Side-chain replacements in a nanobody against a HigB family toxin

The target is a bacterial HigB family toxin, the toxic partner in a type II toxin-antitoxin system. The site in question spans several strands and the neighbouring loops and helices, and mixes hydrophobic side chains with charged ones.

Target sequence: MRVISRRSLREFWEKHSTAKNSLLLWYDRITKSSIENFAQLRQLFPSADLVGNFTVFNISGNNYRLITYIDYQAQIIFIRDVLIHADYDKENWKNDEWFNNP

Starting binder, a nanobody of 120 residues: QVQLVESGGGVVQPGRSLRLSCAASGFTSSIVYRGWYRQAPGKQRELVASIYLPDDEINYADSVKGRFTISRDNSKNTMYLQMNSLKPEDTAVYYCATYVLHRGLLTSYWGQGTQVTVSS

This is the structural model for those sequences.
């Protein structure tokens, strides 16, 4: 799958250096995979969570949350945000224009 | 009416060039991503080149890097793919894709495809 954008990941780990190795492992696993649906995603990332139209990954256990939009047909993952756990709990990431919770 | 009009496909010899165009019209919402995909017979559709519009990040498939160039002309709402040093392996149907954000809904639009055939 293609990740848009790796810059978003780099900007986060430049401020949070302990996230770097885990984000790079996530990136490597995703870019080497052709995942067709959320069930297949959960086999590679058992802690991934579907919240509305976003897919949320745990990074470095519960320390960080990686917020994404996934288009399985196009094989694209859009990075929406990377957050420390405390900021994730505030739920401001749900104000993203891309977020939709039917 | 929303339209994506692809052009520039054809039959060419190896080593030649082609330029694909994707004109977009009828969009009233923010375009956030545009890209070129290709699909060869019996293969999965693959990304060729893309532009992420919020930060102008460009991505290429490794197989086309250094040979293909994606660009856009915002005044014409048109995206281009310059394909240089074409190889038989580049033979495929090429699709343009446009992702649009409207009131929290992300919608993708795809062209009908244009055939590129590279043969001696």
């Amino acid at each position: 799958m293609r990740v848009i954008s790796r810059r978003s990941l780099r900007e986060f780990w430049e401020k949070h250096s302990t996230a770097k190795n885990s984000l790079l492992l996530w990136y490597d696993r995703i870019t080497k995979s052709s995942i067709e649906n959320f069930a297949q995603l959960r086999q590679l990332f058992p802690s991934a969570d579907l919240v509305g139209n976003f897919t949320v990954f745990n990074i470095s256990g519960n320390n960080y949350r990686l917020i994404t939009y996934i288009d399985y047909q196009a094989q694209i993952i859009f990075i929406r945000d990377v957050l420390i756990h405390a900021d994730y709990d505030k739920e401001n990431w749900k104000n993203d224009e891309w977020f939709n919770n039917p | 009416q929303v339209q994506l009009v692809e052009s520039g496909g054809g039959v060419v010899q190896p080593g030649r060039s082609l330029r694909l165009s994707c004109a977009a019209s009828g969009f009233t919402s923010s375009i956030v991503y545009r890209g070129w995909y290709r699909q060869a017979p019996g293969k999965q559709r693959e990304l060729v080149a893309s532009i992420y519009l919020p930060d102008d990040e460009i991505n290429y498939a490794d197989s086309v890097k250094g040979r293909f160039t994606i660009s856009r002309d915002n005044s014409k709402n048109t995206m281009y793919l310059q394909m240089n040093s074409l190889k038989p392996e580049d033979t495929a149907v090429y699709y343009c894709a446009t992702y649009v954000l409207h009131r929290g809904l992300l919608t993708s639009y795809w062209g009908q495809g244009t055939q590129v055939t590279v043969s001696s």

Residues are numbered sequentially along each chain, without an antibody numbering scheme. In the starting model, the binder's three variable loops, CDR1 to CDR3, cover target I4, Y69, I76, F78 and W98 and make polar contacts with target S5, R7, D71 and R80. All structures and binding outcomes here are computed, and none has been measured. Each design is made from, and compared with, the best one so far, called the reference.

Design 1. Is the L106I version a better binder than the reference, which at first is the starting nanobody? Prediction: No, they are on par. In CDR3, binder L106 rests against target Y69 and W98, and isoleucine keeps both contacts. This aromatic pair seems to accept either branching pattern in an aliphatic side chain. Leucine stays.

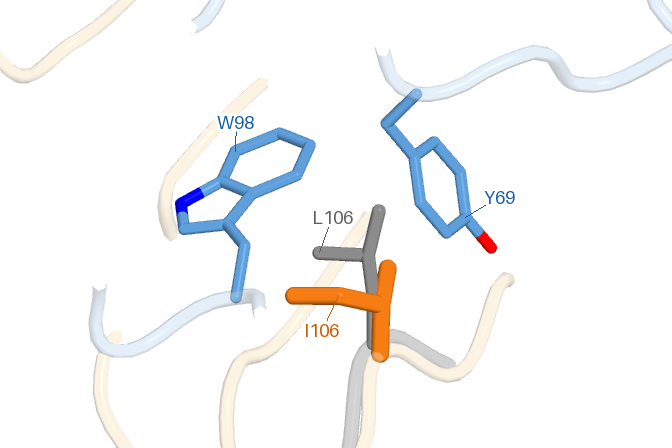
L106I beside target Y69 and W98, with the old side chain in gray, the new one in orange and target residues in blue. Dashes in these pictures mark polar contacts in a single prediction; the discussion ignores those that don't recur across predictions.

Design 2. What does Y99R do to affinity for the target? Prediction: It lowers it. Binder Y99, in CDR3, hydrogen-bonds to target D71 and lies against D71 and F78. With arginine, the model finds no reliable binding arrangement. Although arginine could in principle pair with the aspartate, its charge may be poorly suited to the nonpolar ring of F78.

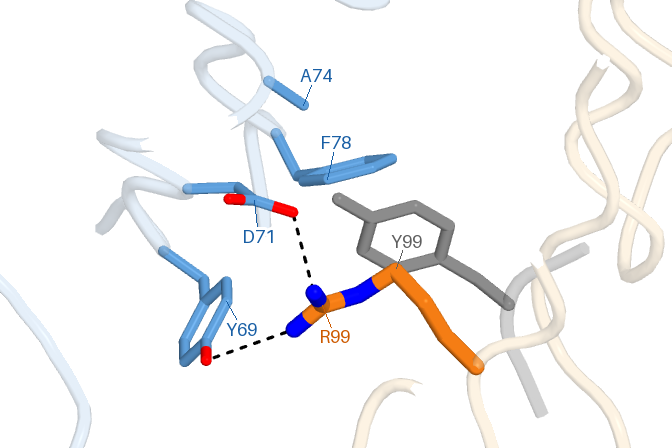
Y99R with target Y69, D71, A74 and F78.

Design 3. How does Y99H rate as a change to binding? Prediction: Harmful, most likely. Histidine keeps a ring where tyrosine meets target D71 and F78, yet the binder's placement becomes uncertain. The ring is smaller and more polar, which suggests that this position needs nonpolar surface.

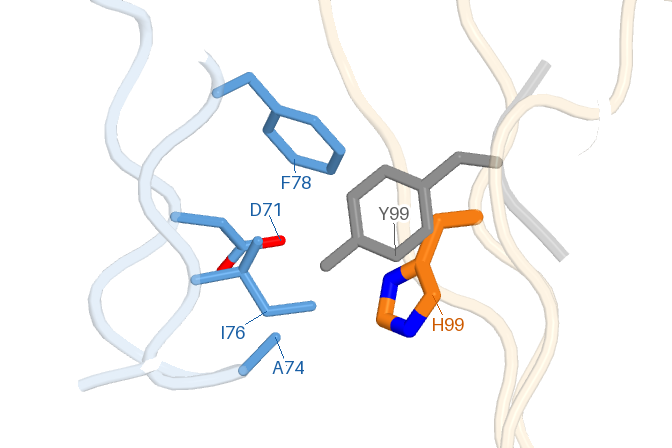
Y99H with target D71, A74, I76 and F78.

Design 4. Does L106M make a better binder than the reference? Prediction: No, the two are about level. Methionine lies against target Y69 and W98, as leucine does. A flexible hydrophobic chain of similar size apparently does the same job without adding anything, so the reference is unchanged.

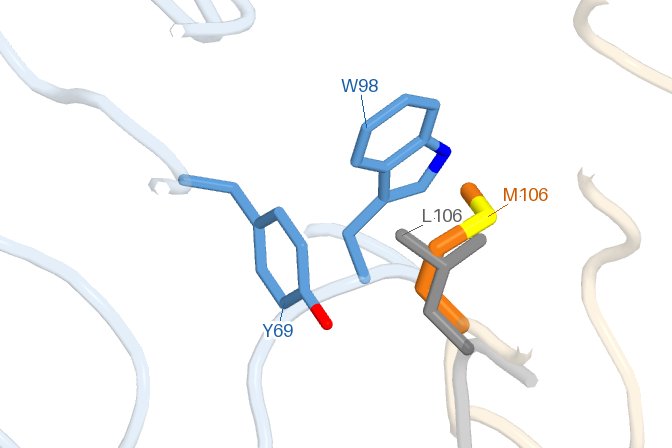
L106M next to target Y69 and W98.

Design 5. What happens to affinity with R34M? Prediction: It stays about the same. Neither arginine nor methionine at this CDR1 position makes a lasting contact with the target, which probably explains why removing the charge matters so little. The binder keeps R34.

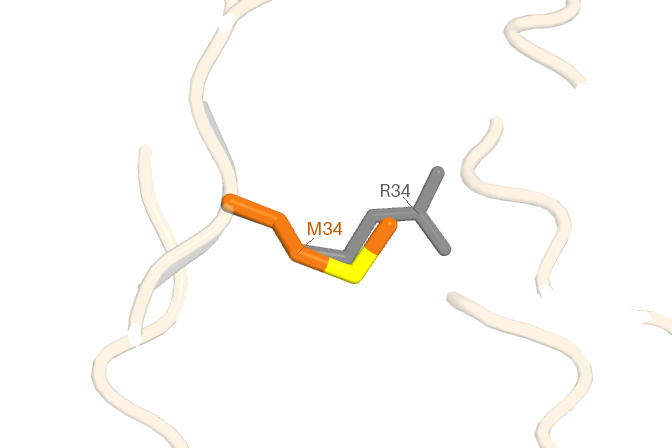
R34M, with no target residue near enough to be drawn.

Design 6. How would you rate L106F for binding? Prediction: Probably harmful. Leucine's contacts with target Y69 and W98 give way to a complex that cannot be modelled with confidence. Phenylalanine is hydrophobic, like the tolerated isoleucine and methionine, so its bulky, rigid ring is the likelier problem.

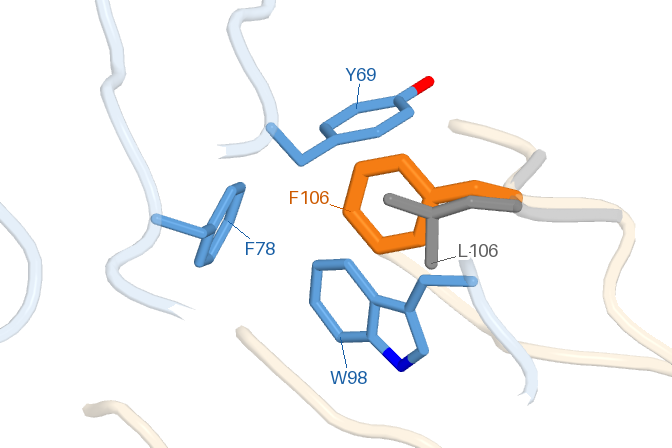
L106F with target Y69, F78 and W98.

Design 7. Is the L106Y version a better binder than the reference? Prediction: No, it is a poorer one. Tyrosine also leaves the binder without a dependable placement. The two aromatic replacements together suggest that the space leucine fills beside target Y69 and W98 does not readily take a ring.

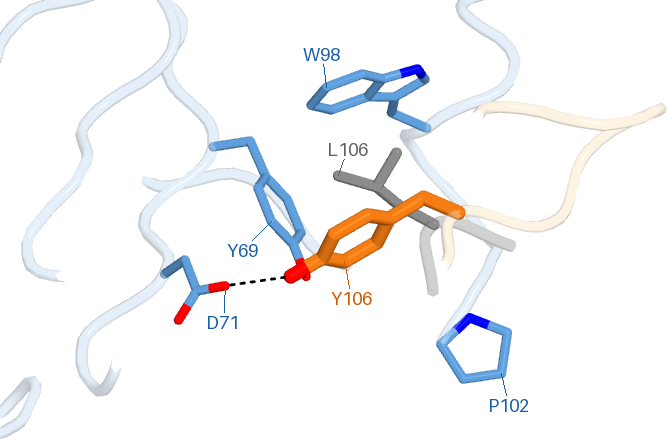
L106Y with target Y69, D71, W98 and P102.

Design 8. What does E57Q do to affinity? Prediction: It reduces it. Binder E57, in CDR2, touches target S5 and hydrogen-bonds to it, whereas the glutamine version has no trustworthy bound model. Glutamine has nearly the same shape and can still form hydrogen bonds, so the loss of negative charge near target R7 is a plausible cause.

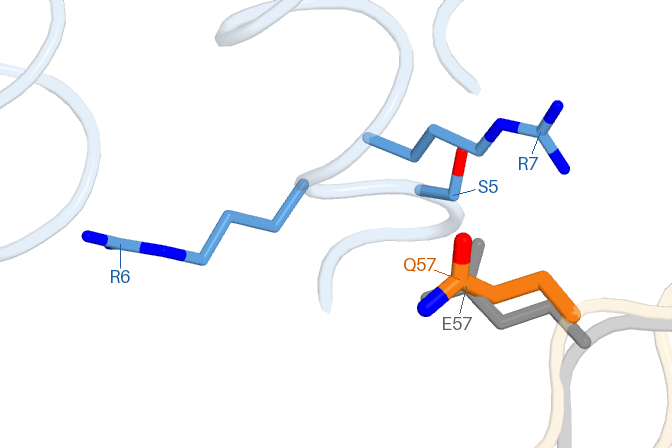
E57Q beside target S5, R6 and R7.

Design 9. How does G104L rate as a change to binding? Prediction: Harmful, most likely. Binder G104, in CDR3, only grazes target N53 and the loop from E97 to N100. With leucine, it is unclear how the binder sits. A branched, nonpolar side chain may fit badly here, and it offers nothing to the loop's polar groups.

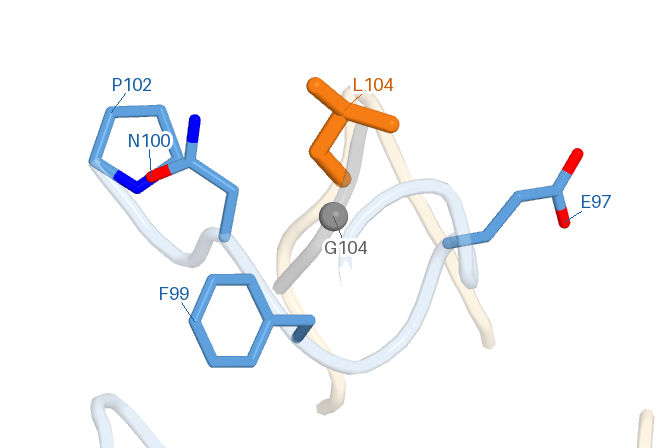
G104L with target E97, F99, N100 and P102.

Design 10. Does L101R give a better binder than the reference? Prediction: No, a poorer one. Binder L101, in CDR3, nestles against target E97 and W98, and arginine yields no convincing complex. Nonpolar contact with the tryptophan may be worth more than a possible charge pair with the glutamate.

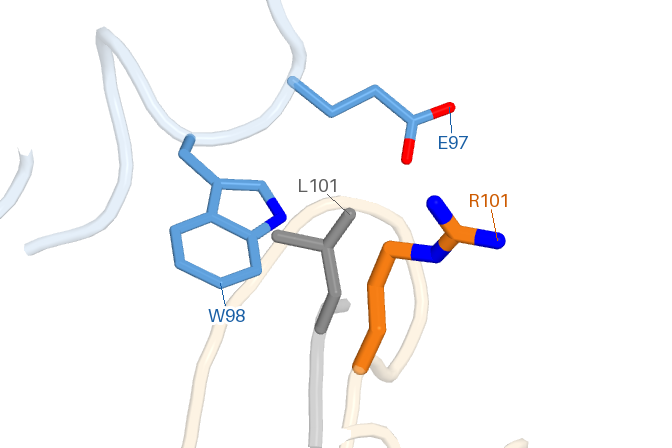
L101R next to target E97 and W98.

Design 11. What happens to affinity with G104R? Prediction: It rises. Where glycine only brushes the target, arginine hydrogen-bonds to the backbone of target K94, D96 and F99. Its long chain ends in a group of hydrogen-bond donors well suited to backbone carbonyls. Since leucine does harm here, the gain probably comes from these bonds more than from filling space. The G104R design becomes the reference.

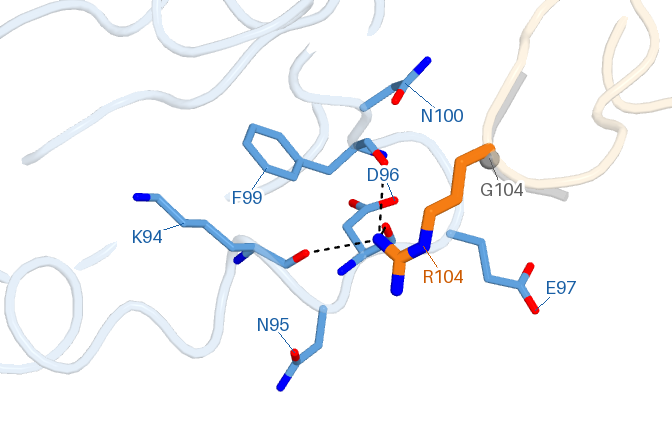
G104R with target K94, N95, D96, E97, F99 and N100.

Design 12. With binder R104 in place, how does L106F rate for binding? Prediction: Probably harmful. Leucine still meets target Y69 and W98 in the reference, and phenylalanine again leaves the binding geometry in doubt. The new hydrogen bonds nearby do not appear to make up for a ring here.

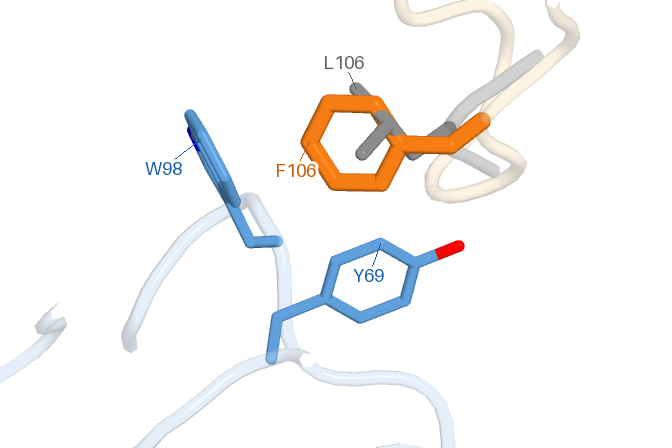
L106F beside target Y69 and W98.

Design 13. Is the Y33W version a better binder than the reference? Prediction: Yes, it is the better binder. Binder Y33, in CDR1, covers target I4, I76 and F78, while tryptophan keeps only I76 and F78. Elsewhere, binder L47 gains a backbone hydrogen bond with target R2, and binder Y99 stops packing against target D71. The larger ring may cover the hydrophobic patch more snugly, though the contacts alone do not establish why it helps. Y33W is carried forward with G104R.

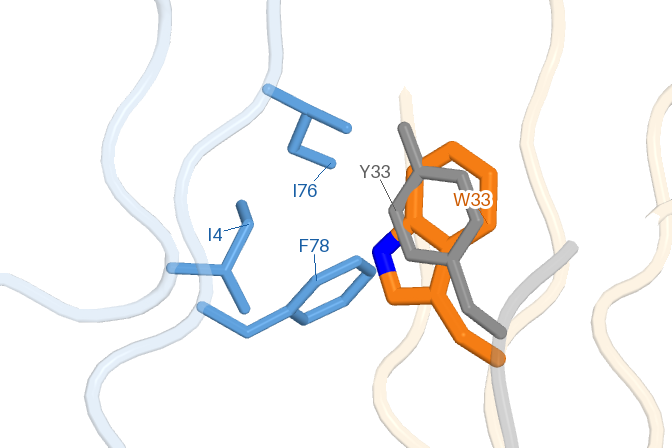
Y33W with target I4, I76 and F78.

Design 14. What does S108T do to affinity? Prediction: It lowers it. Binder S108, in CDR3, makes only glancing contact with target D71, and threonine makes no stable contact at all. Binder E57 also loses its hydrogen bond to target S5, and binder N59 its contact with target I4. The added methyl group may nudge the binder out of position, but the local contacts give no clear explanation.

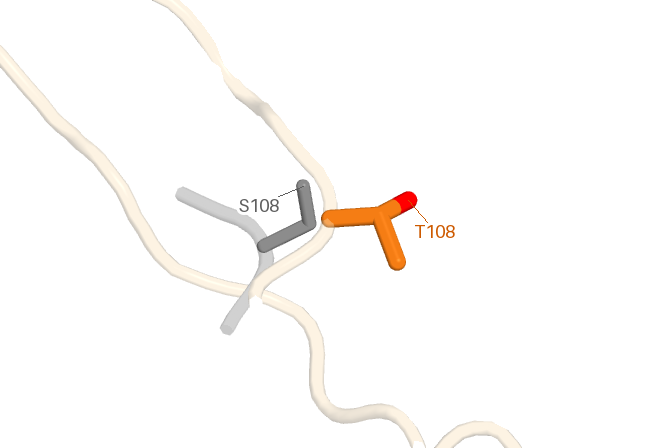
S108T, with the old binder overlaid on the new pose and no target residue close enough to draw.

Design 15. How would you rate Y99I for binding? Prediction: Strongly beneficial, most likely. Isoleucine gives up tyrosine's hydrogen bond to target D71 and packs against both D71 and F78. Binder S108 now hydrogen-bonds to that aspartate, while binder Y52 gains contact with target F78 and binder W110 with target Q73. The hydrogen bonds from binder L47 and E57 to target R2 and S5 are lost, as is binder N59's contact with target I4. A compact hydrophobic residue may let CDR3 seat better, in a way the more polar arginine and histidine do not. The reference is now Y33W+Y99I+G104R.

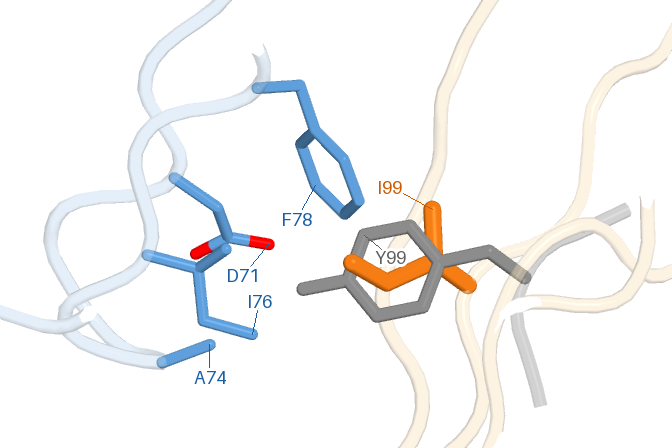
Y99I with target D71, A74, I76 and F78.

Design 16. Does L106Q make a better binder than the reference? Prediction: No, a far poorer one. Glutamine leaves target Y69 and W98 and hydrogen-bonds to target Q73. The binder shifts, bringing its I99 against target A74 and its S108 into a hydrogen bond with target Q73. These new contacts apparently cannot repay the loss of leucine's hydrophobic packing.

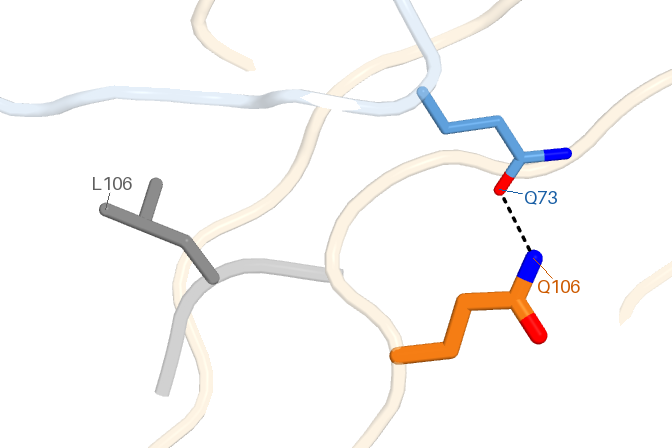
L106Q beside target Q73, with the old binder overlaid on the new pose.

Design 17. What happens to affinity with E57D? Prediction: It is essentially unchanged. In the current reference, binder E57 forms a salt bridge with target R7, while the shorter aspartate holds no persistent contact. That bridge therefore seems dispensable. Given the earlier loss with glutamine, negative charge in this area may matter more than an exact pairing, although the two designs have different references. E57 stays.

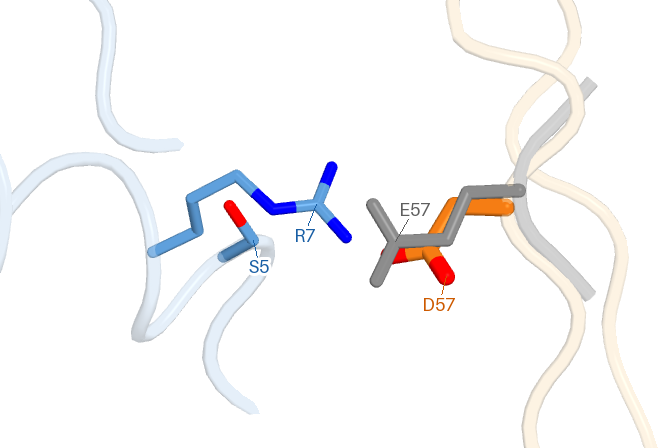
E57D next to target S5 and R7.

Design 18. How does L106K rate as a change to binding? Prediction: Very harmful, most likely. Lysine loses leucine's contacts with target Y69 and W98 and finds no lasting partner in their place. As with glutamine, a polar tip seems a poor substitute for aliphatic surface against these rings.

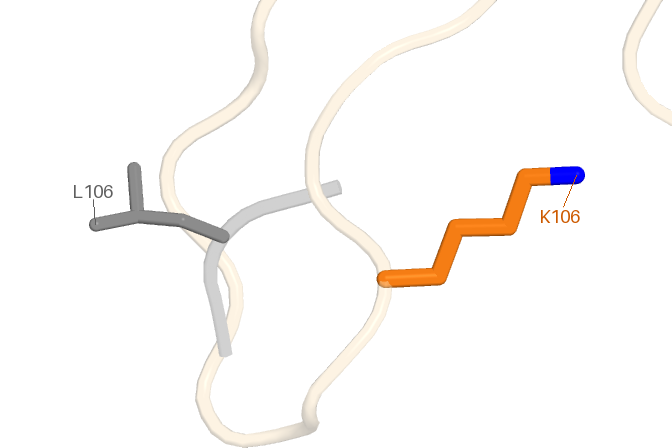
L106K, with the old binder overlaid on the new pose and no target residue near enough to show.

Design 19. Is the Y52R version a better binder than the reference? Prediction: No, they are on par. Binder Y52, in CDR2, contacts target I4, F78 and W98 and hydrogen-bonds to target R80. Arginine gives these up and puts a positive charge near target R7, which loses its salt bridge to binder D55. Binder I99 also loses contact with target D71. In return, binder L47, E57 and N59 recover their interactions with target R2, S5 and I4, respectively. These may offset the losses, though the contacts do not fully explain the even result. Y52 stays.

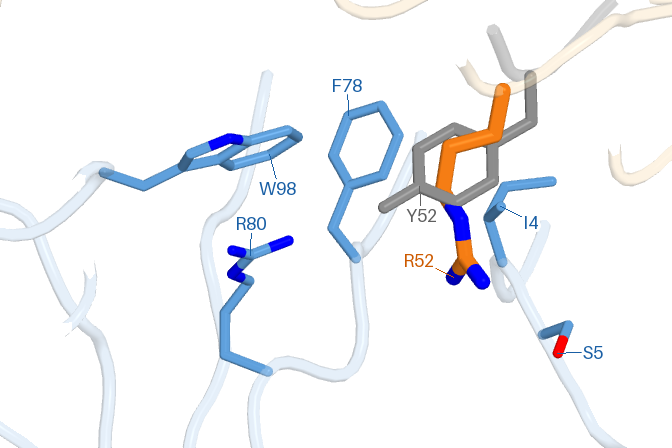
Y52R with target I4, S5, F78, R80 and W98.

The best design overall is design 15, Y33W+Y99I+G104R, which has a confidently modelled interface and is predicted to bind far better than the starting nanobody.

Final sequence: QVQLVESGGGVVQPGRSLRLSCAASGFTSSIVWRGWYRQAPGKQRELVASIYLPDDEINYADSVKGRFTISRDNSKNTMYLQMNSLKPEDTAVYYCATIVLHRRLLTSYWGQGTQVTVSS

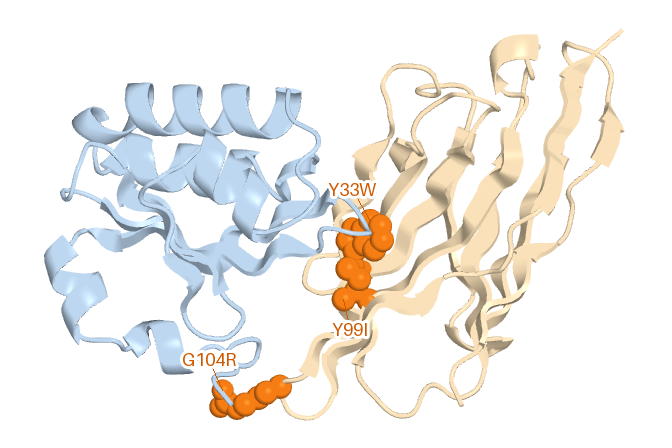
The whole final complex, with the target in pale blue, the binder in pale orange and the side chains that differ from the start as orange spheres.

What does this target want from a binder? The predictions favor well-shaped hydrophobic side chains at the centre of the site: tryptophan at binder position 33 over target I76 and F78, and compact isoleucine at 99 against target D71 and F78. Binder position 106 calls for an aliphatic residue against target Y69 and W98, with leucine, isoleucine and methionine performing alike. Binder L101 and V32 also cover that tryptophan, although V32 is untested.

Around this centre, the predictions favor arginine at binder position 104, which in the final model bonds to the backbone of target D96 and F99. They also favor serine at 108 beside target D71 and an acidic residue at 57 near target R7. Binder position 34 tolerates methionine, and 52 tolerates arginine despite tyrosine's extensive contacts.

The replacements expected to weaken binding are aromatic rings and especially glutamine or lysine at binder position 106, arginine or histidine at 99, arginine at 101, leucine at 104, glutamine at 57 and threonine at 108. A nearby acidic target residue is not enough reason to add a positive charge where the binder already supplies hydrophobic packing.